Biochemist: The target is a gammaproteobacterial tRNA (cytidine(34)-2'-O)-methyltransferase: MTIHVALYQPKIPQNTGNIIRFCANTGIQLHLIHPLGFVWDDKRLARAGMDYIEYATVQHYASWPIFLDKTQQHRRFIVTTKGQQSAYRMTFQPEDMLIFGSEDAGIAIDDMRSIHDDHWLRIPMQANSRSMNLSNTVAMLGYEALRQIGLAQCGLD

The starting minibinder is: MTVEELINSLKSEEDKKEMRSLIDFLKKNIKLYKRAIKEGRPEKRIKKIKSRIDDALERIKEIASK

Where do they meet?

Structural biologist: Binder helices 2 and 3 cover a target surface including His34, Pro35, Asp42, Tyr52, His60 and Ala62. Every structure here is computed, and every statement about binding is a prediction from the modelled interface, not a measurement.

Biochemist: What do Phe25→Leu and Arg35→Tyr in helix 2 do with Lys48→Tyr in helix 3?

Structural biologist: Predicted affinity falls sharply, and no reliable pose emerges. Originally, Phe25 packs against target His34, His60, Tyr61 and Ala62, Arg35 pairs with target Asp42, and Lys48 hydrogen-bonds to the target backbone. Any of these mutations could be responsible.

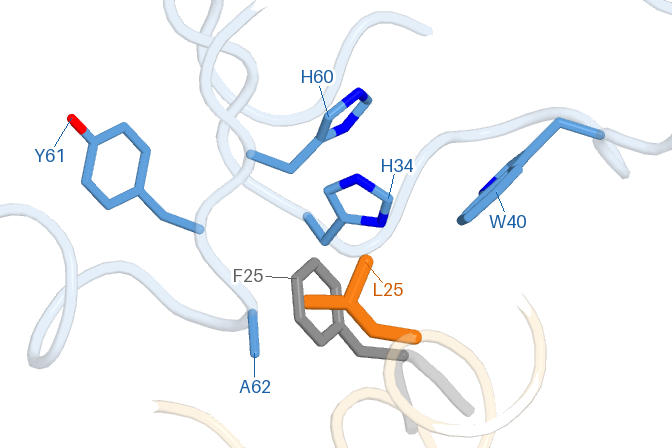
Phe25→Leu near target His34, His60 and Ala62, with the old side chain gray, the new orange and target residues blue. Throughout, dashed lines are the polar contacts of just the one model drawn; some don't hold up in repeat predictions, and the text doesn't count them.

Biochemist: And Phe25→Leu with Ile49→Leu in helix 3?

Structural biologist: Again predicted affinity falls steeply, with the placement uncertain. Ile49 has no stable target contact, so suspicion leans toward losing the Phe25 ring.

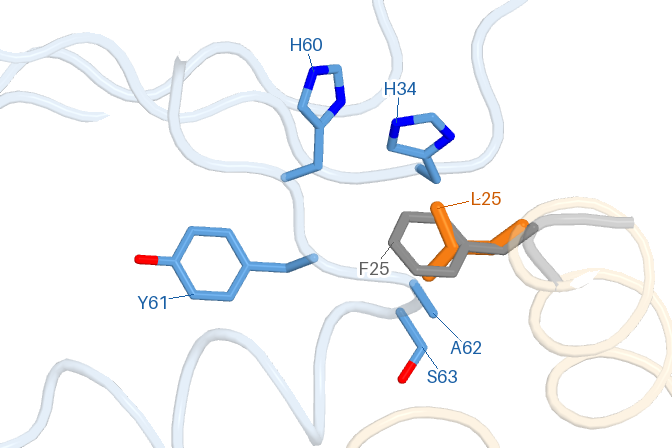
Phe25→Leu, overlaid on the earlier pose, near target His34, His60 and Ala62.

Biochemist: Arg35→Thr alone?

Structural biologist: Predicted affinity falls, and the model cannot settle on a pose. Short, neutral threonine probably replaces neither arginine's salt bridge to target Asp42 nor its packing on target Tyr52.

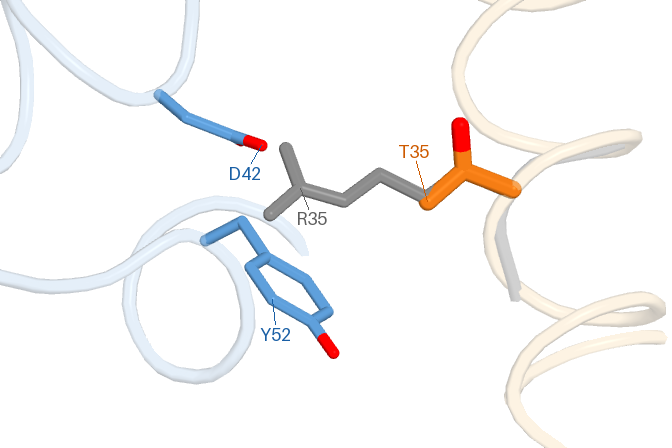
Arg35→Thr beside target Asp42 and Tyr52.

Biochemist: What about Glu18→Val and Ser21→Val in helix 2, plus Arg52→Ser in helix 3?

Structural biologist: Predicted affinity falls, with no dependable pose. The original residues all make hydrogen bonds: Glu18 to target Ser63, the others to target backbone. Valine's side chain makes none, but the mutations cannot be judged separately.

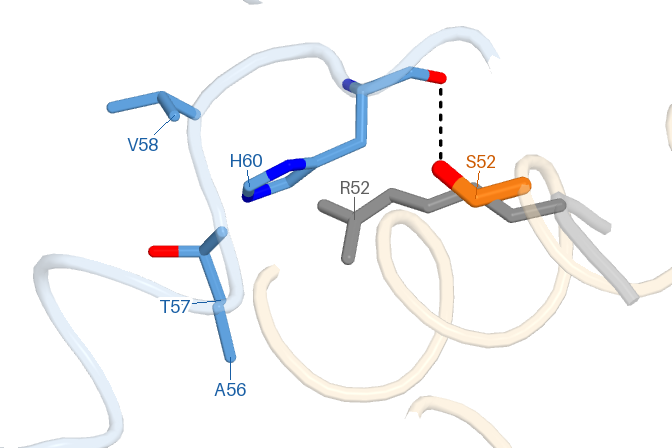
Arg52→Ser near target Ala56, Val58 and His60.

Biochemist: Arg52→Thr by itself?

Structural biologist: Predicted affinity rises sharply, making this the running best. Threonine keeps the packing on target His60 but gives up hydrogen bonds to the backbone of target Ala56 and Val58. The binder shifts: Lys48 bonds to that Ala56 backbone, Leu22 meets target Ala62, and Arg35 loses its salt bridge. Perhaps the smaller residue permits better seating.

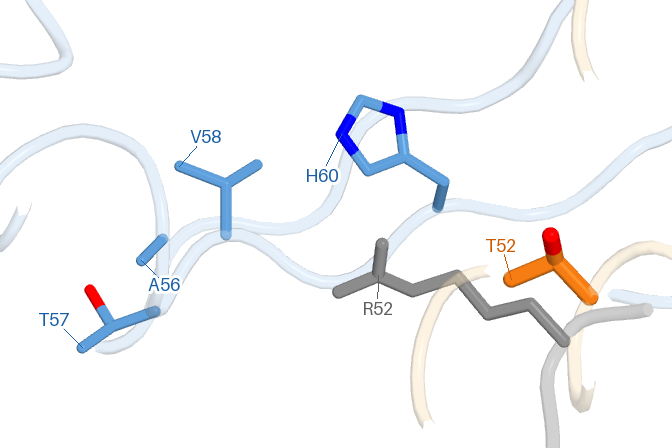
Arg52→Thr near target Ala56, Val58 and His60.

Biochemist: With Thr52 retained, how do Lys48→Leu and helix 2's Ser21→Lys and Leu22→Met fare?

Structural biologist: There is a large fall in predicted affinity, and no trustworthy pose. Leucine cannot supply Lys48's bond to the target backbone, though altering Leu22's packing or lengthening the lightly engaged Ser21 could also matter.

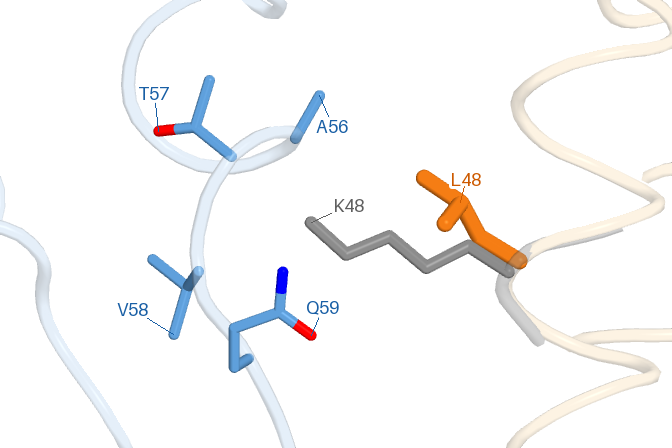
Lys48→Leu, overlaid on the earlier pose, near target Ala56 through Gln59.

Biochemist: Pro42→Phe, in the binder loop between helices 2 and 3?

Structural biologist: Predicted affinity falls. Proline rests on target Tyr52, whereas phenylalanine meets target Ile53 in a shifted pose. Proline's compact, rigid ring may suit this turn better.

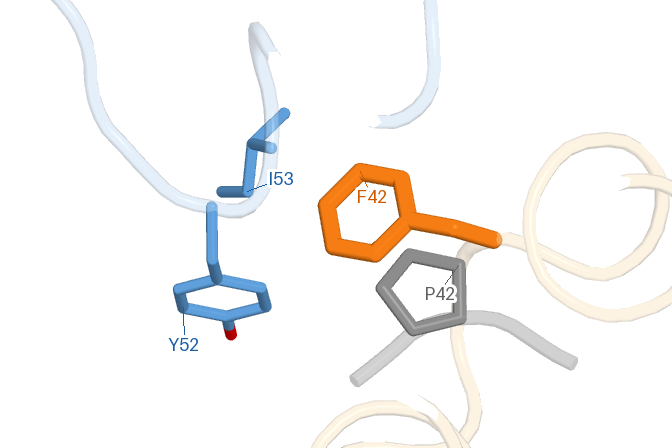
Pro42→Phe beside target Tyr52 and Ile53.

Biochemist: What does Phe25→Leu do alone?

Structural biologist: Predicted affinity falls a long way. Leucine still touches target His34 and Ala62 and adds His60, but the binder moves and Glu18 loses target Ser63. Despite new hydrogen bonds from Ser21, the flat aromatic ring seems to position the helix better.

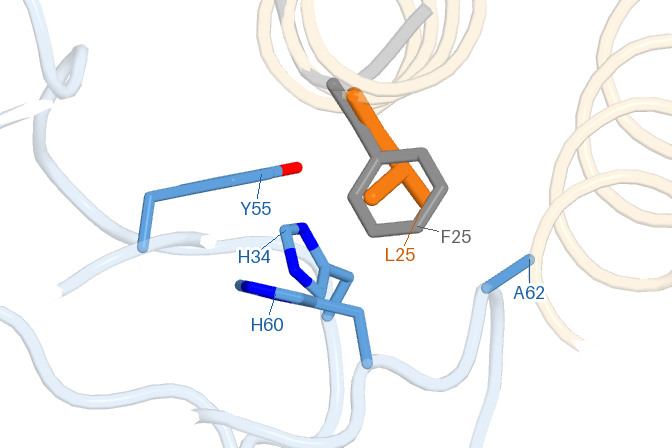
Phe25→Leu, with the old binder overlaid on the new pose, near target His34, His60 and Ala62.

Biochemist: Glu14→Asp, in helix 2?

Structural biologist: Predicted affinity holds steady. Either residue puts a negative charge near target Asp110, so any repulsion presumably persists. Glu14 stays.

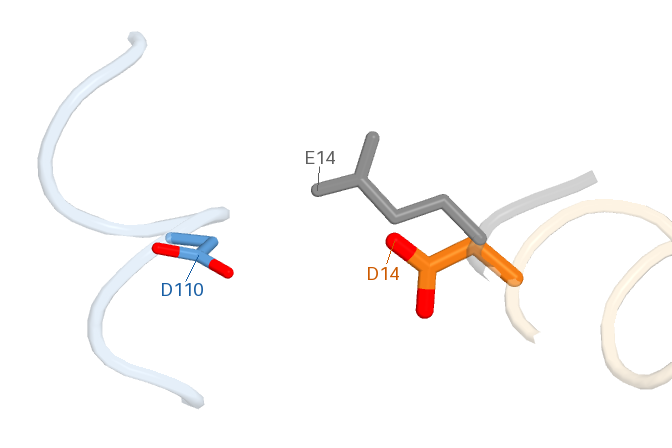
Glu14→Asp near target Asp110.

Biochemist: And Glu14→Asp with Ser21→Ile and helix 3's Arg59→Tyr?

Structural biologist: Predicted affinity falls heavily, leaving the pose unresolved. Asp14 is neutral alone, which points toward the others. Branched isoleucine may fit poorly near target Pro35, or tyrosine may not reproduce Arg59's packing on target Pro65 and Ile66.

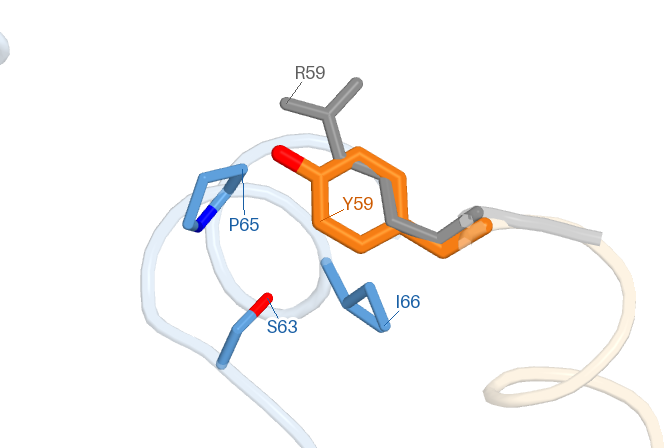
Arg59→Tyr near target Ser63, Pro65 and Ile66.

Biochemist: Glu14→Asp again, with Leu32→Phe in helix 2 and Arg41→Glu in the loop?

Structural biologist: Predicted affinity is about the same, so none is kept. Phenylalanine packs against target Trp40, Tyr52 and Tyr55, where leucine only grazes the target, and position 41 remains peripheral. The extra contacts bring no net benefit, for reasons the structure leaves unclear.

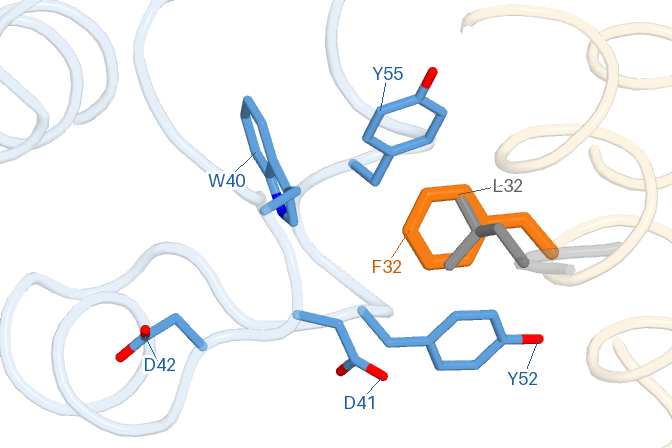
Leu32→Phe near target Trp40, Tyr52 and Tyr55.

Biochemist: What about Ser21→Leu with Arg45→Tyr in helix 3?

Structural biologist: Predicted affinity rises, and this design becomes the running best. Leu21 packs on target Pro35, which serine only brushes. Tyr45 trades arginine's salt bridge with target Asp42 for a hydrogen bond, keeps target Tyr52 and adds Tyr55 and Ala56. Binder Arg35 regains its bridge to Asp42. Tyrosine plausibly suits this aromatic and acidic patch, though the mutations arrive together.

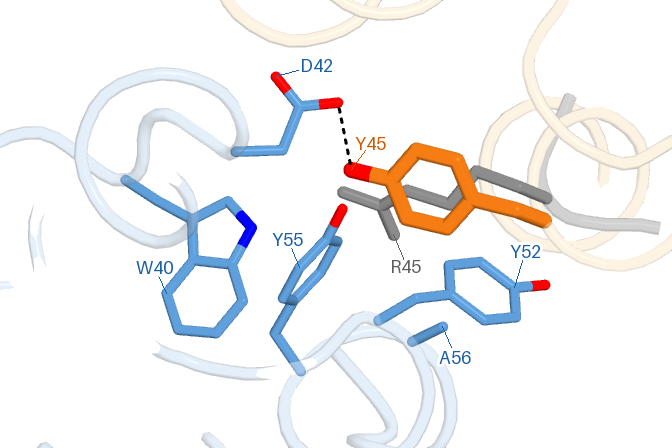
Arg45→Tyr among target Asp42, Tyr52, Tyr55 and Ala56.

Biochemist: From there, Leu22→Glu in helix 2?

Structural biologist: Predicted affinity falls markedly, a large loss. Glutamate still touches target Ala62, but the pose changes and Glu18 leaves target Ser63 and Pro65. Placing a charge against alanine's methyl group is probably costly.

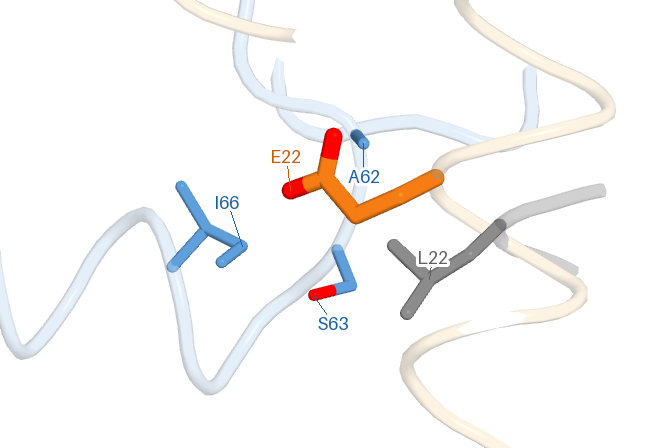
Leu22→Glu near target Ala62, Ser63 and Ile66.

Biochemist: Leu10→Ala, in the loop before helix 2, with Asn29→Phe and Leu32→Met in that helix?

Structural biologist: Predicted affinity rises, so all three join the running best. Position 10 has no steady target contact either way. Phe29 reaches target His34 and His60, which asparagine does not, and flexible Met32 lies against target Trp40, Asp41 and Asp42, which leucine at most skims. Fuller packing may explain the gain.

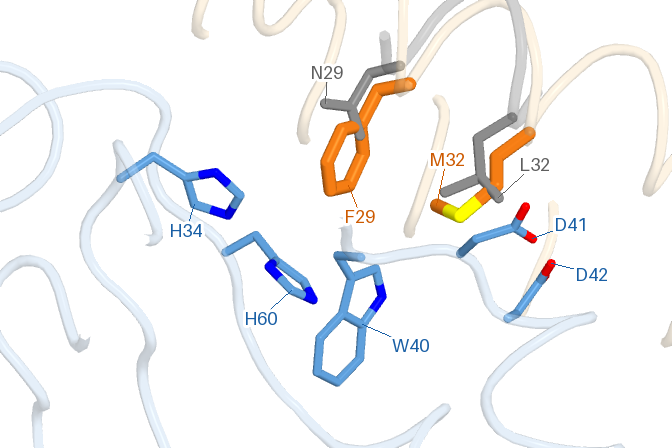
Leu32→Met and Asn29→Phe near target His34, Trp40, Asp41, Asp42 and His60.

Biochemist: Glu39→Gln, in helix 2?

Structural biologist: Predicted affinity hardly moves, and Glu39 stays. Glutamate skims target Lys43, and glutamine skims target Asp42. Binder Met32, Arg41 and Tyr45 each lose an interaction with Asp42, suggesting those are not essential.

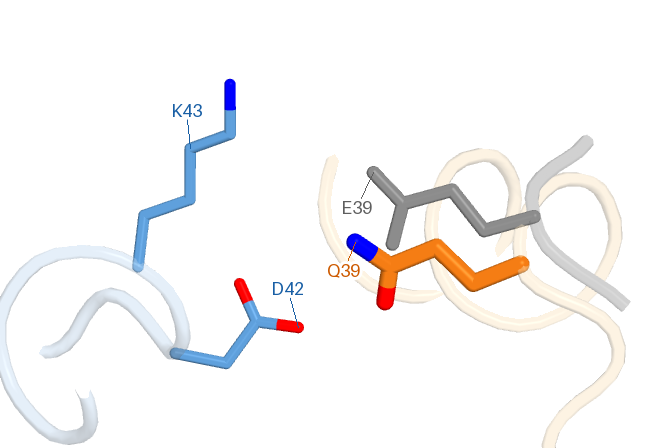
Glu39→Gln near target Asp42 and Lys43.

Biochemist: Leu21→Gly with Phe29→Gln?

Structural biologist: Predicted affinity is essentially unchanged, and neither is adopted. Packing disappears at target Pro35 for position 21, and at target His34 and His60 for position 29. That hints that Tyr45 and Met32 matter more to the earlier gains, although neither is tested alone.

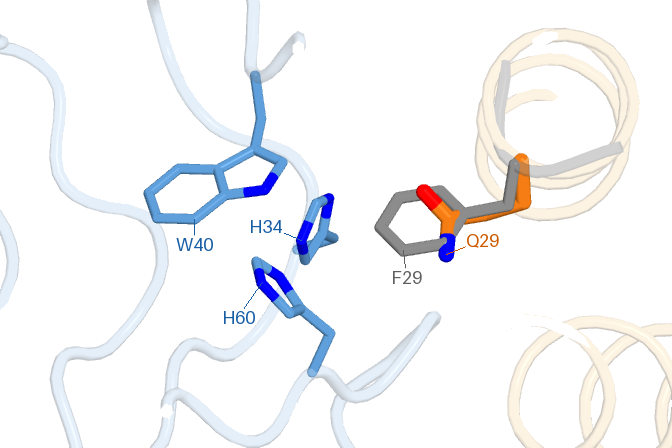
Phe29→Gln near target His34, Trp40 and His60.

Biochemist: Phe25→Val with Phe29→Ile?

Structural biologist: Predicted affinity falls. Both new residues touch target His34 and Ala62, but neither reaches His60, and Glu18 again loses target Ser63. Since Phe29 appears replaceable and Phe25→Leu is costly alone, position 25 is the likelier cause.

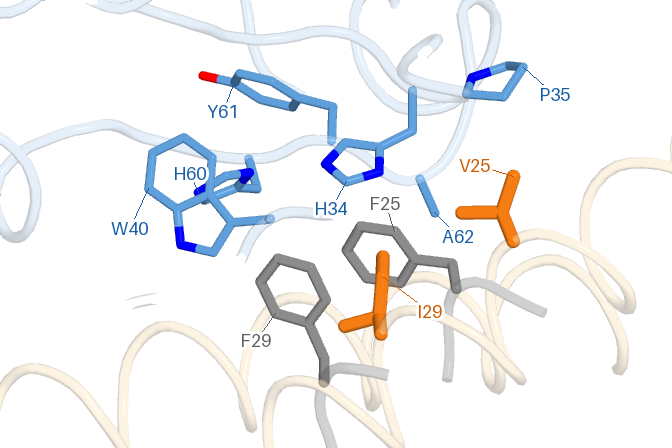
Phe25→Val and Phe29→Ile near target His34, Pro35, His60, Tyr61 and Ala62.

Biochemist: Which design is best overall?

Structural biologist: The one carrying Leu10→Ala, Ser21→Leu, Asn29→Phe, Leu32→Met, Arg45→Tyr and Arg52→Thr. Its predicted affinity is far above the start's, and its interface is modelled with confidence.

Its sequence is: MTVEELINSAKSEEDKKEMRLLIDFLKKFIKMYKRAIKEGRPEKYIKKIKSTIDDALERIKEIASK

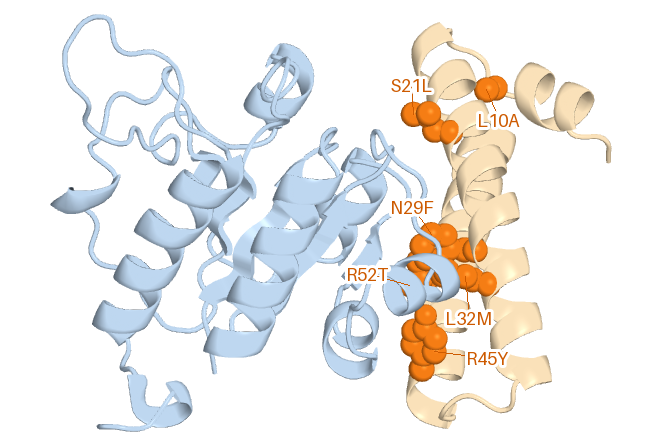
The final complex, with the target pale blue, the binder pale orange and side chains differing from the start as orange spheres.

Biochemist: So what does this target want from a binder?

Structural biologist: The predictions favor aromatic Phe25 against target His34, His60, Tyr61 and Ala62, nonpolar Leu22 on that same Ala62, and compact Thr52 beside target His60. Around target Asp42 and Tyr52, they favor long, positive Arg35 and rigid Pro42. Tyr45 and Met32 probably help there too, though that evidence comes from combined mutations.

Glu18's hydrogen bond to target Ser63 and Lys48's bonds to the target backbone look worth preserving, but neither residue is varied alone. Binder positions 14, 21, 29 and 39 tolerate at least some changes.

The predictions argue against leucine and probably valine at binder position 25, glutamate at 22, threonine at 35, phenylalanine at 42 and the original arginine at 52. Extra contacts alone do not reliably raise predicted affinity; how the helices sit on the target seems to matter more.